# A nanobody interface with a (2Fe-2S)-binding protein

The starting design was a 122-residue nanobody set against the strands and loops of its target, a (2Fe-2S)-binding protein from Pseudomonadota.

Target sequence: MSYVTLCKAKNIMEGELAAFSIDGDDVMLVWPDGGEMKAFQGTCPHQKVPLWSTFNGRIITCQFHNWVFDGRTGKGLSPTGCELKEYPLRIEDGMVQVQLQP

Starting binder: QVQLVESGGGSVQPGGSLRLSCVVSGYTDSLHFVGWFRQVPGKGLEWVSGIRVRSGTTYYADSVKGRFTISQDNAKNTVYLQMNSLKPEDTAMYYCAALLLLSTGEILGPYWGKGTQVTVSS

Backbone model:
Amino acid sequence: MSYVTLCKAKNIMEGELAAFSIDGDDVMLVWPDGGEMKAFQGTCPHQKVPLWSTFNGRIITCQFHNWVFDGRTGKGLSPTGCELKEYPLRIEDGMVQVQLQP
Amino acid sequence: QVQLVESGGGSVQPGGSLRLSCVVSGYTDSLHFVGWFRQVPGKGLEWVSGIRVRSGTTYYADSVKGRFTISQDNAKNTVYLQMNSLKPEDTAMYYCAALLLLSTGEILGPYWGKGTQVTVSS
């Protein structure tokens, strides 16, 4: 399955989250402090609405449901009982690319 | 700059109806998602409904499904929330908010309106 380009790698800094929509698929790039850049689903796991999230370098916080996710793994932190899907990510020729379809 | 202006709030008795409007100006060709949120003092912000502007796909919180309908008129850059069968629990300040989608694929926002009050009481 093909990779799609989201942005230049230099546009994302450690500790940041950036959100994208590509061909109807919402994606968040998250680069946790001391970790690797990851790509997660950019929608709420139950409702498919765009996540209105903030990131402090470790924790992804959904602003309107008080749901919290680990920025390294996308797993919900207690009491959040769901997780964010992770997409394969690569950096090629200075561009961040993700595979949204298997 | 994107601006959002809500209108249509007011007071109604239980079982009544109201229609809220959210008029968006600035960067309207870039609208991605428009949502309605509400807040009761002391209760935090609650998402109510949303629409993906380009596809028209609509979404509802479980608490309002079957009673509220979100719609849009793209020629007027306006999103509506039709609220039927209103209950005292629907009393809140209602805000619309928008996300923009840039040609690069990046999502920006949220950008918020100032809100419109809805009061449901006998």

Every structure and binding outcome here was computed, not measured. Numbering runs sequentially along each chain and follows no antibody scheme.

Binder residues F33, F37, A97, L99, P110 and W112 surrounded target W52, while binder W47 and Y59 rested on the target loop spanning Q47 to V49. Binder R52 formed a salt bridge with target D26. In CDR3, the binder's third variable loop, G105 and I107 made backbone hydrogen bonds with target S21 and A19, respectively.

## Around target S21, D26 and P50

The first mutant combined H32Y, R54D and I107P. H32 had grazed target S21, D26 and P50, R54 had no lasting contact, and I107 had lain along target A19 to S21. This variant was predicted to bind far less strongly than the start, and no reliable complex emerged. Proline lacks an amide hydrogen, so it may have disrupted the backbone pairing with target A19.

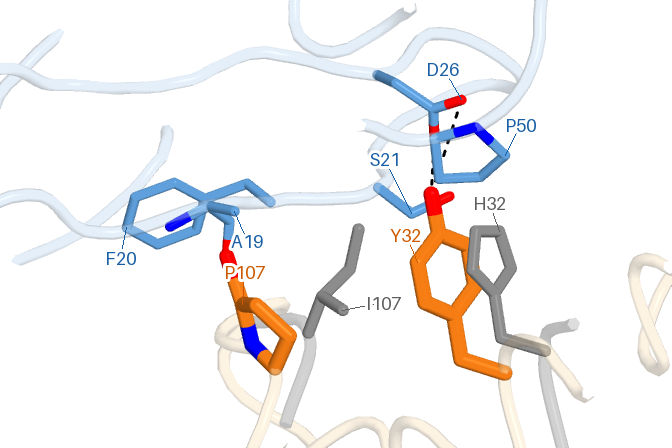
I107P and H32Y are shown near target A19, S21, D26 and P50, with old side chains gray, new ones orange and target residues blue. These views use one predicted model apiece and draw its polar contacts as dashes; a bond that most other predictions lack is treated as absent in the text.

R52S, L99K and L101N came next. R52 had engaged target D26, P50 and the K48 backbone, L99 had touched target P50 and W52, and L101 target S21. In the prediction, the set seemed to hurt binding. K99 gained a hydrogen bond to the target L51 backbone, but S52 lost steady contact and N101 only brushed target S21. The missing salt bridge was a plausible cost.

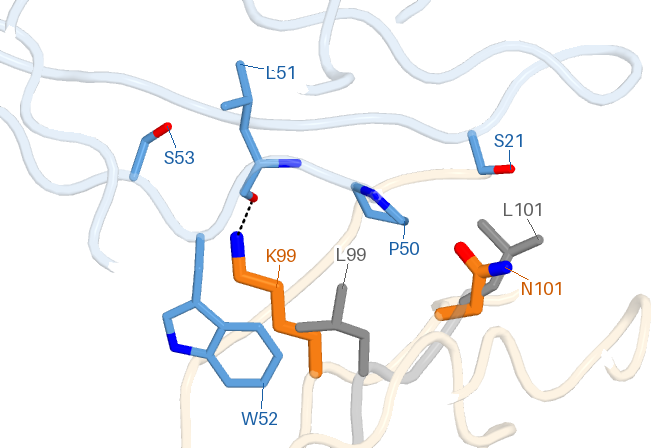
L99K and L101N are shown with target S21, P50, L51 and W52.

Another mutant joined R52Y and L101G to A97V, where alanine had touched target W52. In the modelled complex, it was predicted to bind less favorably than the start, which remained the working design. V97 still met target W52, and Y52 kept the bond to target K48. However, tyrosine could not form the salt bridge and G101 no longer reached target S21, and either loss may have mattered.

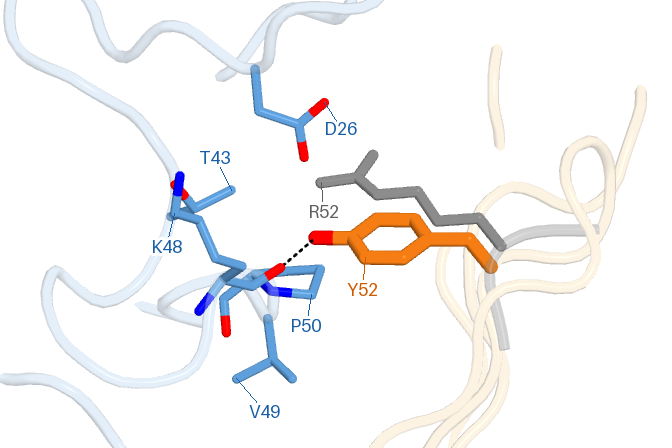
R52Y is shown with target D26, K48 and P50.

## CDR3 along the target strand

L31I, T104G and E106W altered residues with little contact: L31 had no steady partner, T104 skimmed target L6, and E106 touched target F20. With these mutations, the nanobody was predicted to bind better, and all three entered the working design. W106 spread across target C7, N11, I12 and F20, while binder H32 gained a hydrogen bond to target D26. The broad indole probably suited this largely nonpolar patch, although its effect was not isolated.

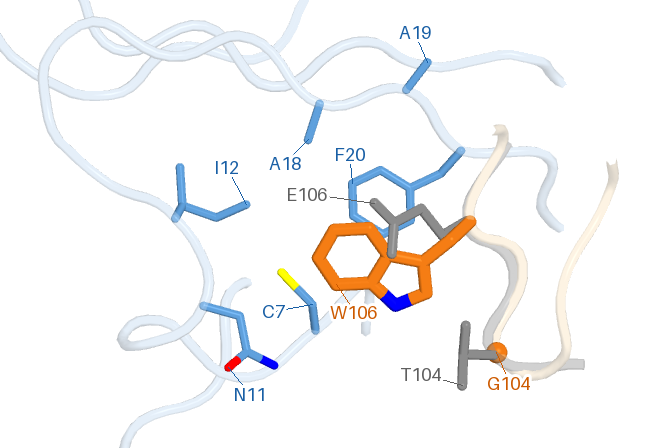
E106W and T104G are shown with target C7, N11, I12 and F20.

L102G and I107Y replaced a leucine without steady contact and the isoleucine lying along target A19 to S21. Their computed effect was to strengthen binding, and both were carried forward. Y107 kept the strand contacts and also reached target D26, hydrogen-bonding to it. Tyrosine plausibly fitted because its ring could cover the strand while its hydroxyl met the carboxylate. G102 stayed off the target but may have changed the loop's flexibility.

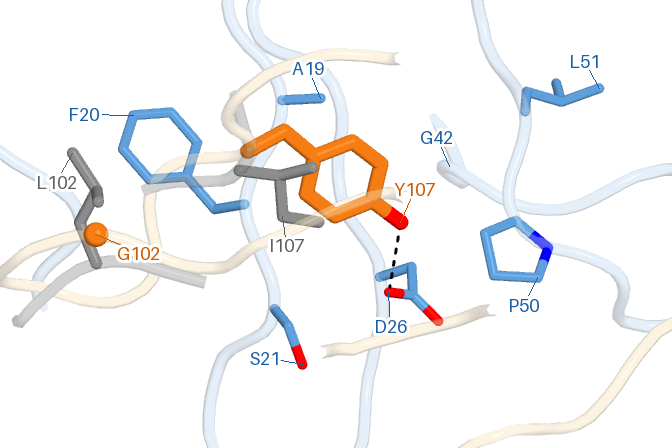
I107Y and L102G are shown with target A19, F20, S21 and D26.

R52S and G105I changed the salt-bridging arginine and the glycine paired with target S21. This mutant was expected to bind less strongly than the working design. I105 kept the backbone bond and nestled against target L6, F20, S21 and I22, but S52 had no steady partner. The added nonpolar contact apparently did not make up for the arginine.

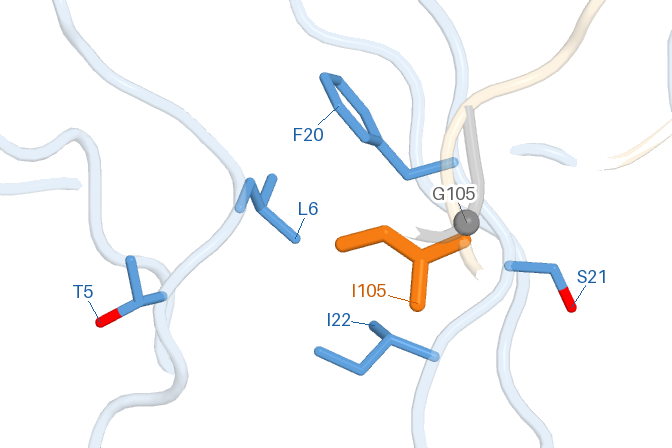
G105I is shown with target L6, F20, S21 and I22.

## Between the strand and the target W52 loop

F33R, L99F and Y107F were tested together. F33 had covered target V49, P50 and W52, L99 had touched target W52, and Y107 had bonded to target D26. The combination appeared to hurt predicted binding badly. No dependable placement was found, so contacts could not explain the result, though a charge in the nonpolar cluster was a reasonable suspect.

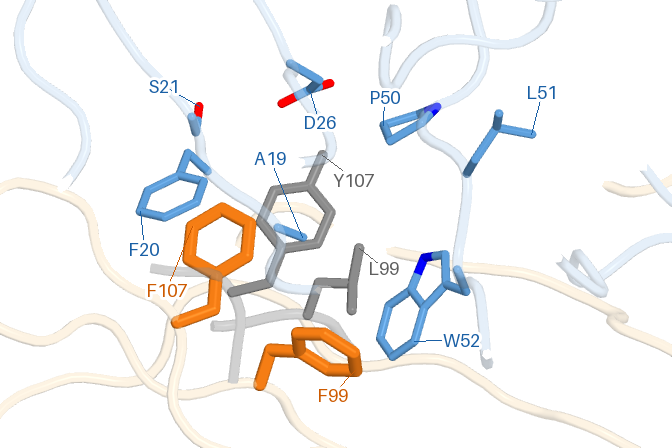
Y107F and L99F are shown with target A19, D26, P50 and W52.

R52Y, L101M and W106M replaced partners of target D26, S21 and the patch around I12, respectively. The modelled complex was far less favorable than that of the working design. M106 reached only target F20, M101 scarcely met target S21, and target D26 lost both the salt bridge and its bond to binder H32. Losses at separate sites probably added up.

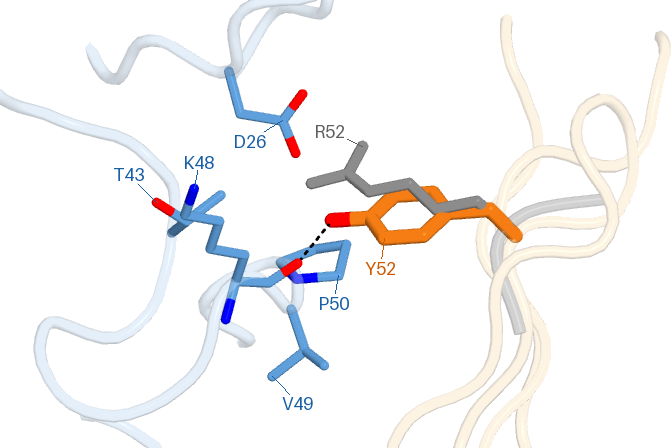
R52Y is shown beside target D26, K48, V49 and P50.

W106E and Y107I restored the starting residues in place of the rings on the target I12 patch and D26. With these reversions, the nanobody was expected to bind worse. E106 touched only target F20, and I107 kept its backbone pairing but made no hydrogen bond to target D26. Because the other adopted mutations stayed, this comparison supported the aromatic pair, without separating its members.

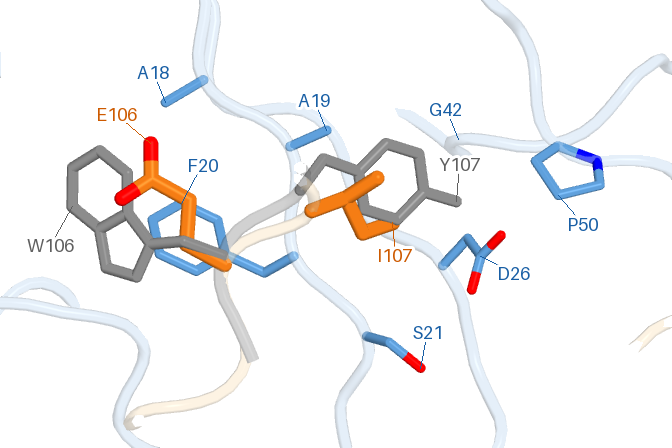
Y107I and W106E are shown with target A19, F20, S21 and D26.

G35R and Y107H changed a glycine with no lasting contact and the tyrosine bonded to target D26. Their predicted effect was to weaken binding greatly. H107 hydrogen-bonded to target F20, S21 and D26, and R35 to the target P50 backbone. Yet binder F33 lost target W52, and binder W47 lost target V49. The bulky arginine may have crowded the aromatic cluster, at a cost that new hydrogen bonds could not repay.

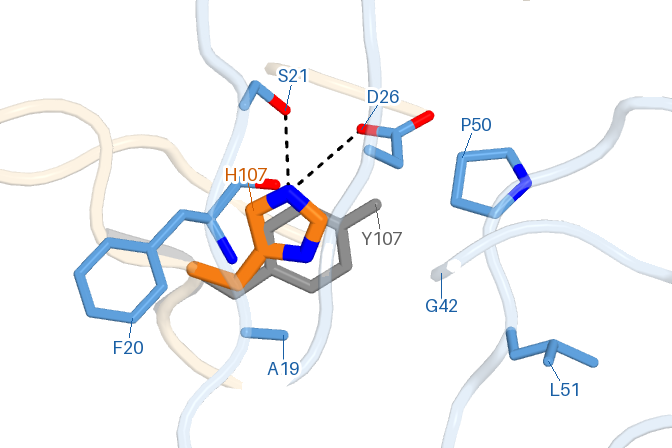
Y107H is shown with target A19, F20, S21 and D26.

## The target loop from Q47 to W52

Y59N and L101Q put amides where tyrosine had lain against target K48 and V49 and leucine against target S21. The mutant was predicted to bind much less strongly. N59 hardly reached target K48. Q101 bonded to the target S21 backbone, while binder G105 lost its own bond there. Both the uncovered loop and the disturbed strand pairing could have contributed.

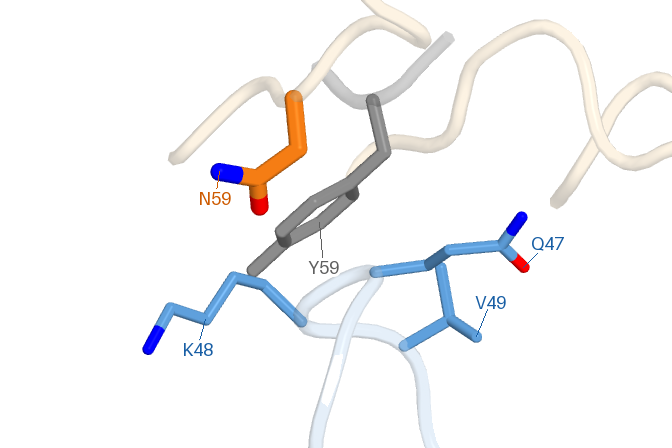
Y59N is shown with target Q47, K48 and V49.

F33V, Y59D and L99I altered side chains that together had covered target K48, V49, P50 and W52. By the computation, they seemed to damage binding severely. The binder could not be placed with confidence, so the reason remained uncertain, but removing two aromatic rings would leave less surface to meet this loop.

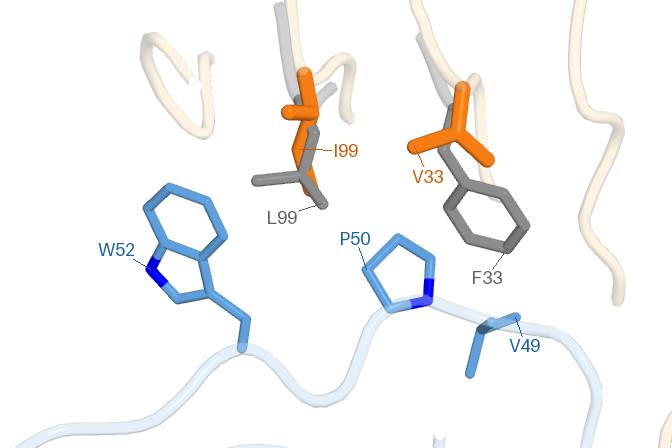
F33V and L99I are shown with target V49, P50 and W52.

G35D, A97D and Y107R followed. G35 had no regular partner, A97 had touched target W52, and Y107 had spanned the target strand and D26. As modelled, this mutant bound far less favorably than the working design and gave no trustworthy arrangement. One possible cause was the cost of stripping water from carboxylates near target W52.

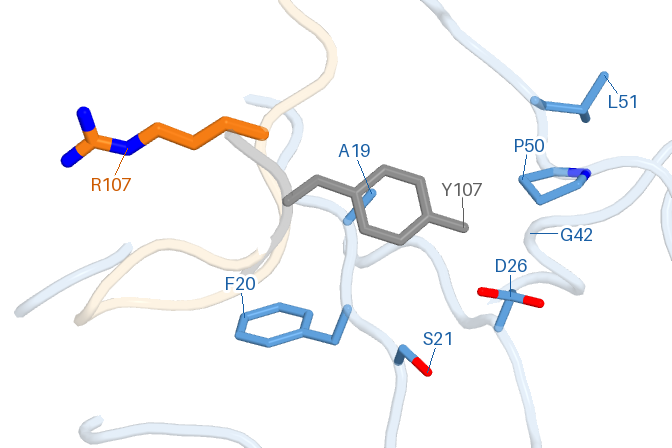
Y107R, laid onto the earlier design's pose, is shown with target A19, F20, S21 and D26.

## The surface around target F20

R52N, Y59F and W106Y changed residues that had met target D26, the K48 and V49 pair, and the I12 patch, respectively. With them, the nanobody was predicted to bind far worse. There were no reliable contacts to interpret, although the result agreed with every earlier replacement of binder R52 or W106.

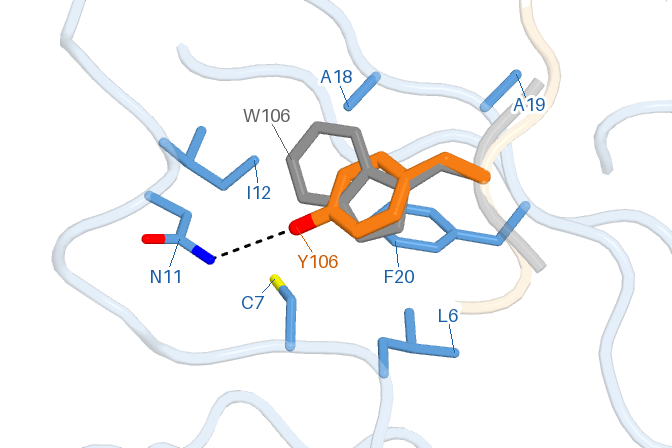
W106Y is shown with target C7, N11, I12, A18 and F20.

L101E and G104T replaced the leucine on target S21 and a glycine that had skimmed target L6, F20 and I22. Their computed effect was a large weakening of binding. E101 still touched target S21, T104 grazed target L6, and binder Y60 lost a backbone hydrogen bond to target Q47. These modest changes did not explain so large a drop, though repulsion between E101 and target D26 was conceivable.

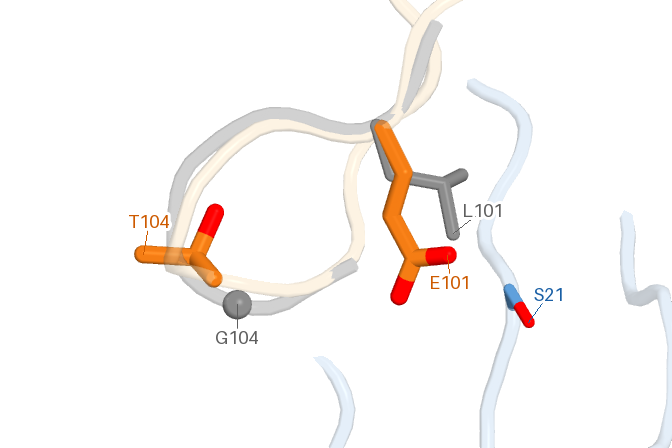
G104T and L101E are shown with target S21.

G105V and Y107L altered the residues whose backbones paired with target S21 and A19. This variant was expected to bind less strongly. Both pairings survived, and V105 added contacts including target L6 and I22, but L107 no longer reached target D26. That loss may have outweighed the gain, or a branched residue at binder position 105 may have strained the loop.

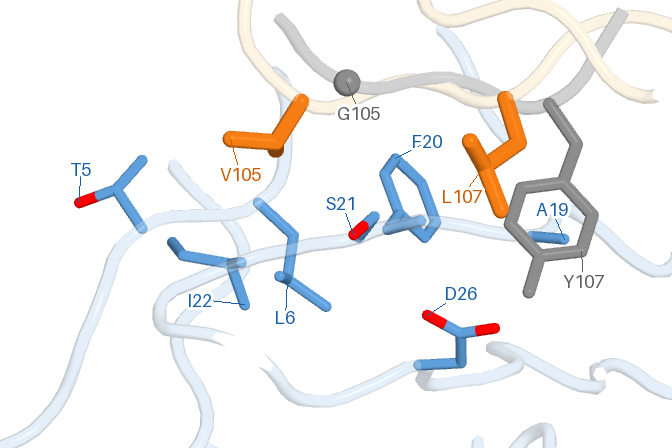
Y107L and G105V are shown with target L6, A19, S21, I22 and D26.

H32Y, W106I and Y107F replaced two hydrogen-bond partners of target D26 and the tryptophan on the target I12 patch. Together they appeared to hurt modelled binding greatly. Y32 still bonded to target D26, but F107 could not, and I106 touched only target F20. The missing hydroxyl and smaller nonpolar surface were likely contributors.

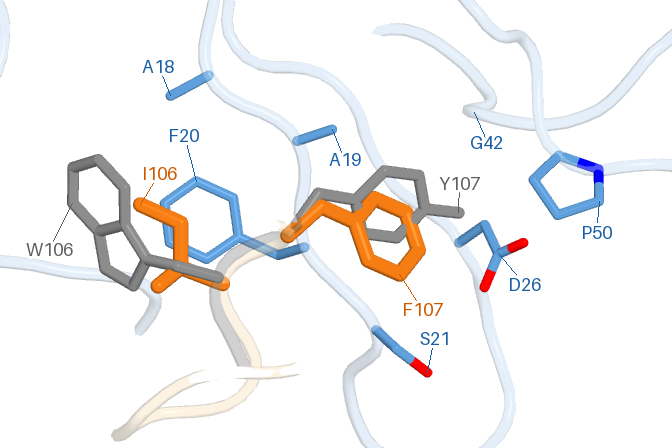
Y107F and W106I are shown with target A18, A19, F20 and D26.

## The interface as a whole

The best design carried L31I, L102G, T104G, E106W and I107Y. It had a confidently modelled interface and was predicted to bind far better than the start.

Final binder: QVQLVESGGGSVQPGGSLRLSCVVSGYTDSIHFVGWFRQVPGKGLEWVSGIRVRSGTTYYADSVKGRFTISQDNAKNTVYLQMNSLKPEDTAMYYCAALLLGSGGWYLGPYWGKGTQVTVSS

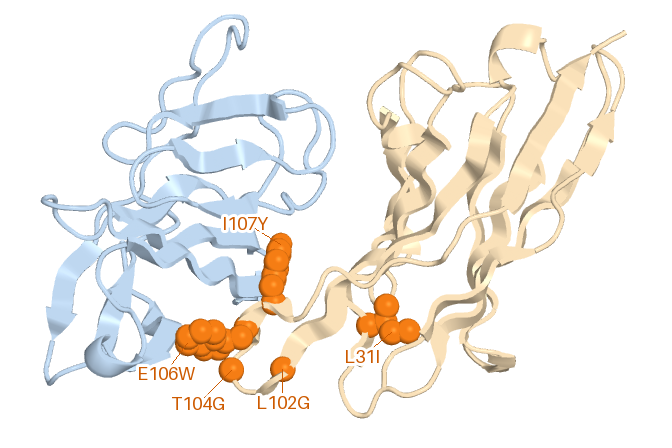
The final complex is shown with the target pale blue, the binder pale orange and the side chains that differ from the start as orange spheres.

The predictions favored a CDR3 paired with the target strand through the backbones of positions 105 and 107. They also favored a broad aromatic W106 over target C7, N11, I12, A18 and F20, together with a Y107 hydroxyl reaching target D26. Binder H32 and the positively charged R52 shared that aspartate. Along the target loop, the preferred surface was nonpolar: aromatic F33, F37, W47, Y59 and W112, aliphatic L99 and P110, and small residues at 35 and 97.

Since all mutations came in groups, these preferences remained inferences. The predictions argued against replacing binder R52, shrinking W106, exchanging Y107, or placing charges near target W52 or at binder position 101. Extra contacts did not improve predicted binding when they came with the loss of these central interactions.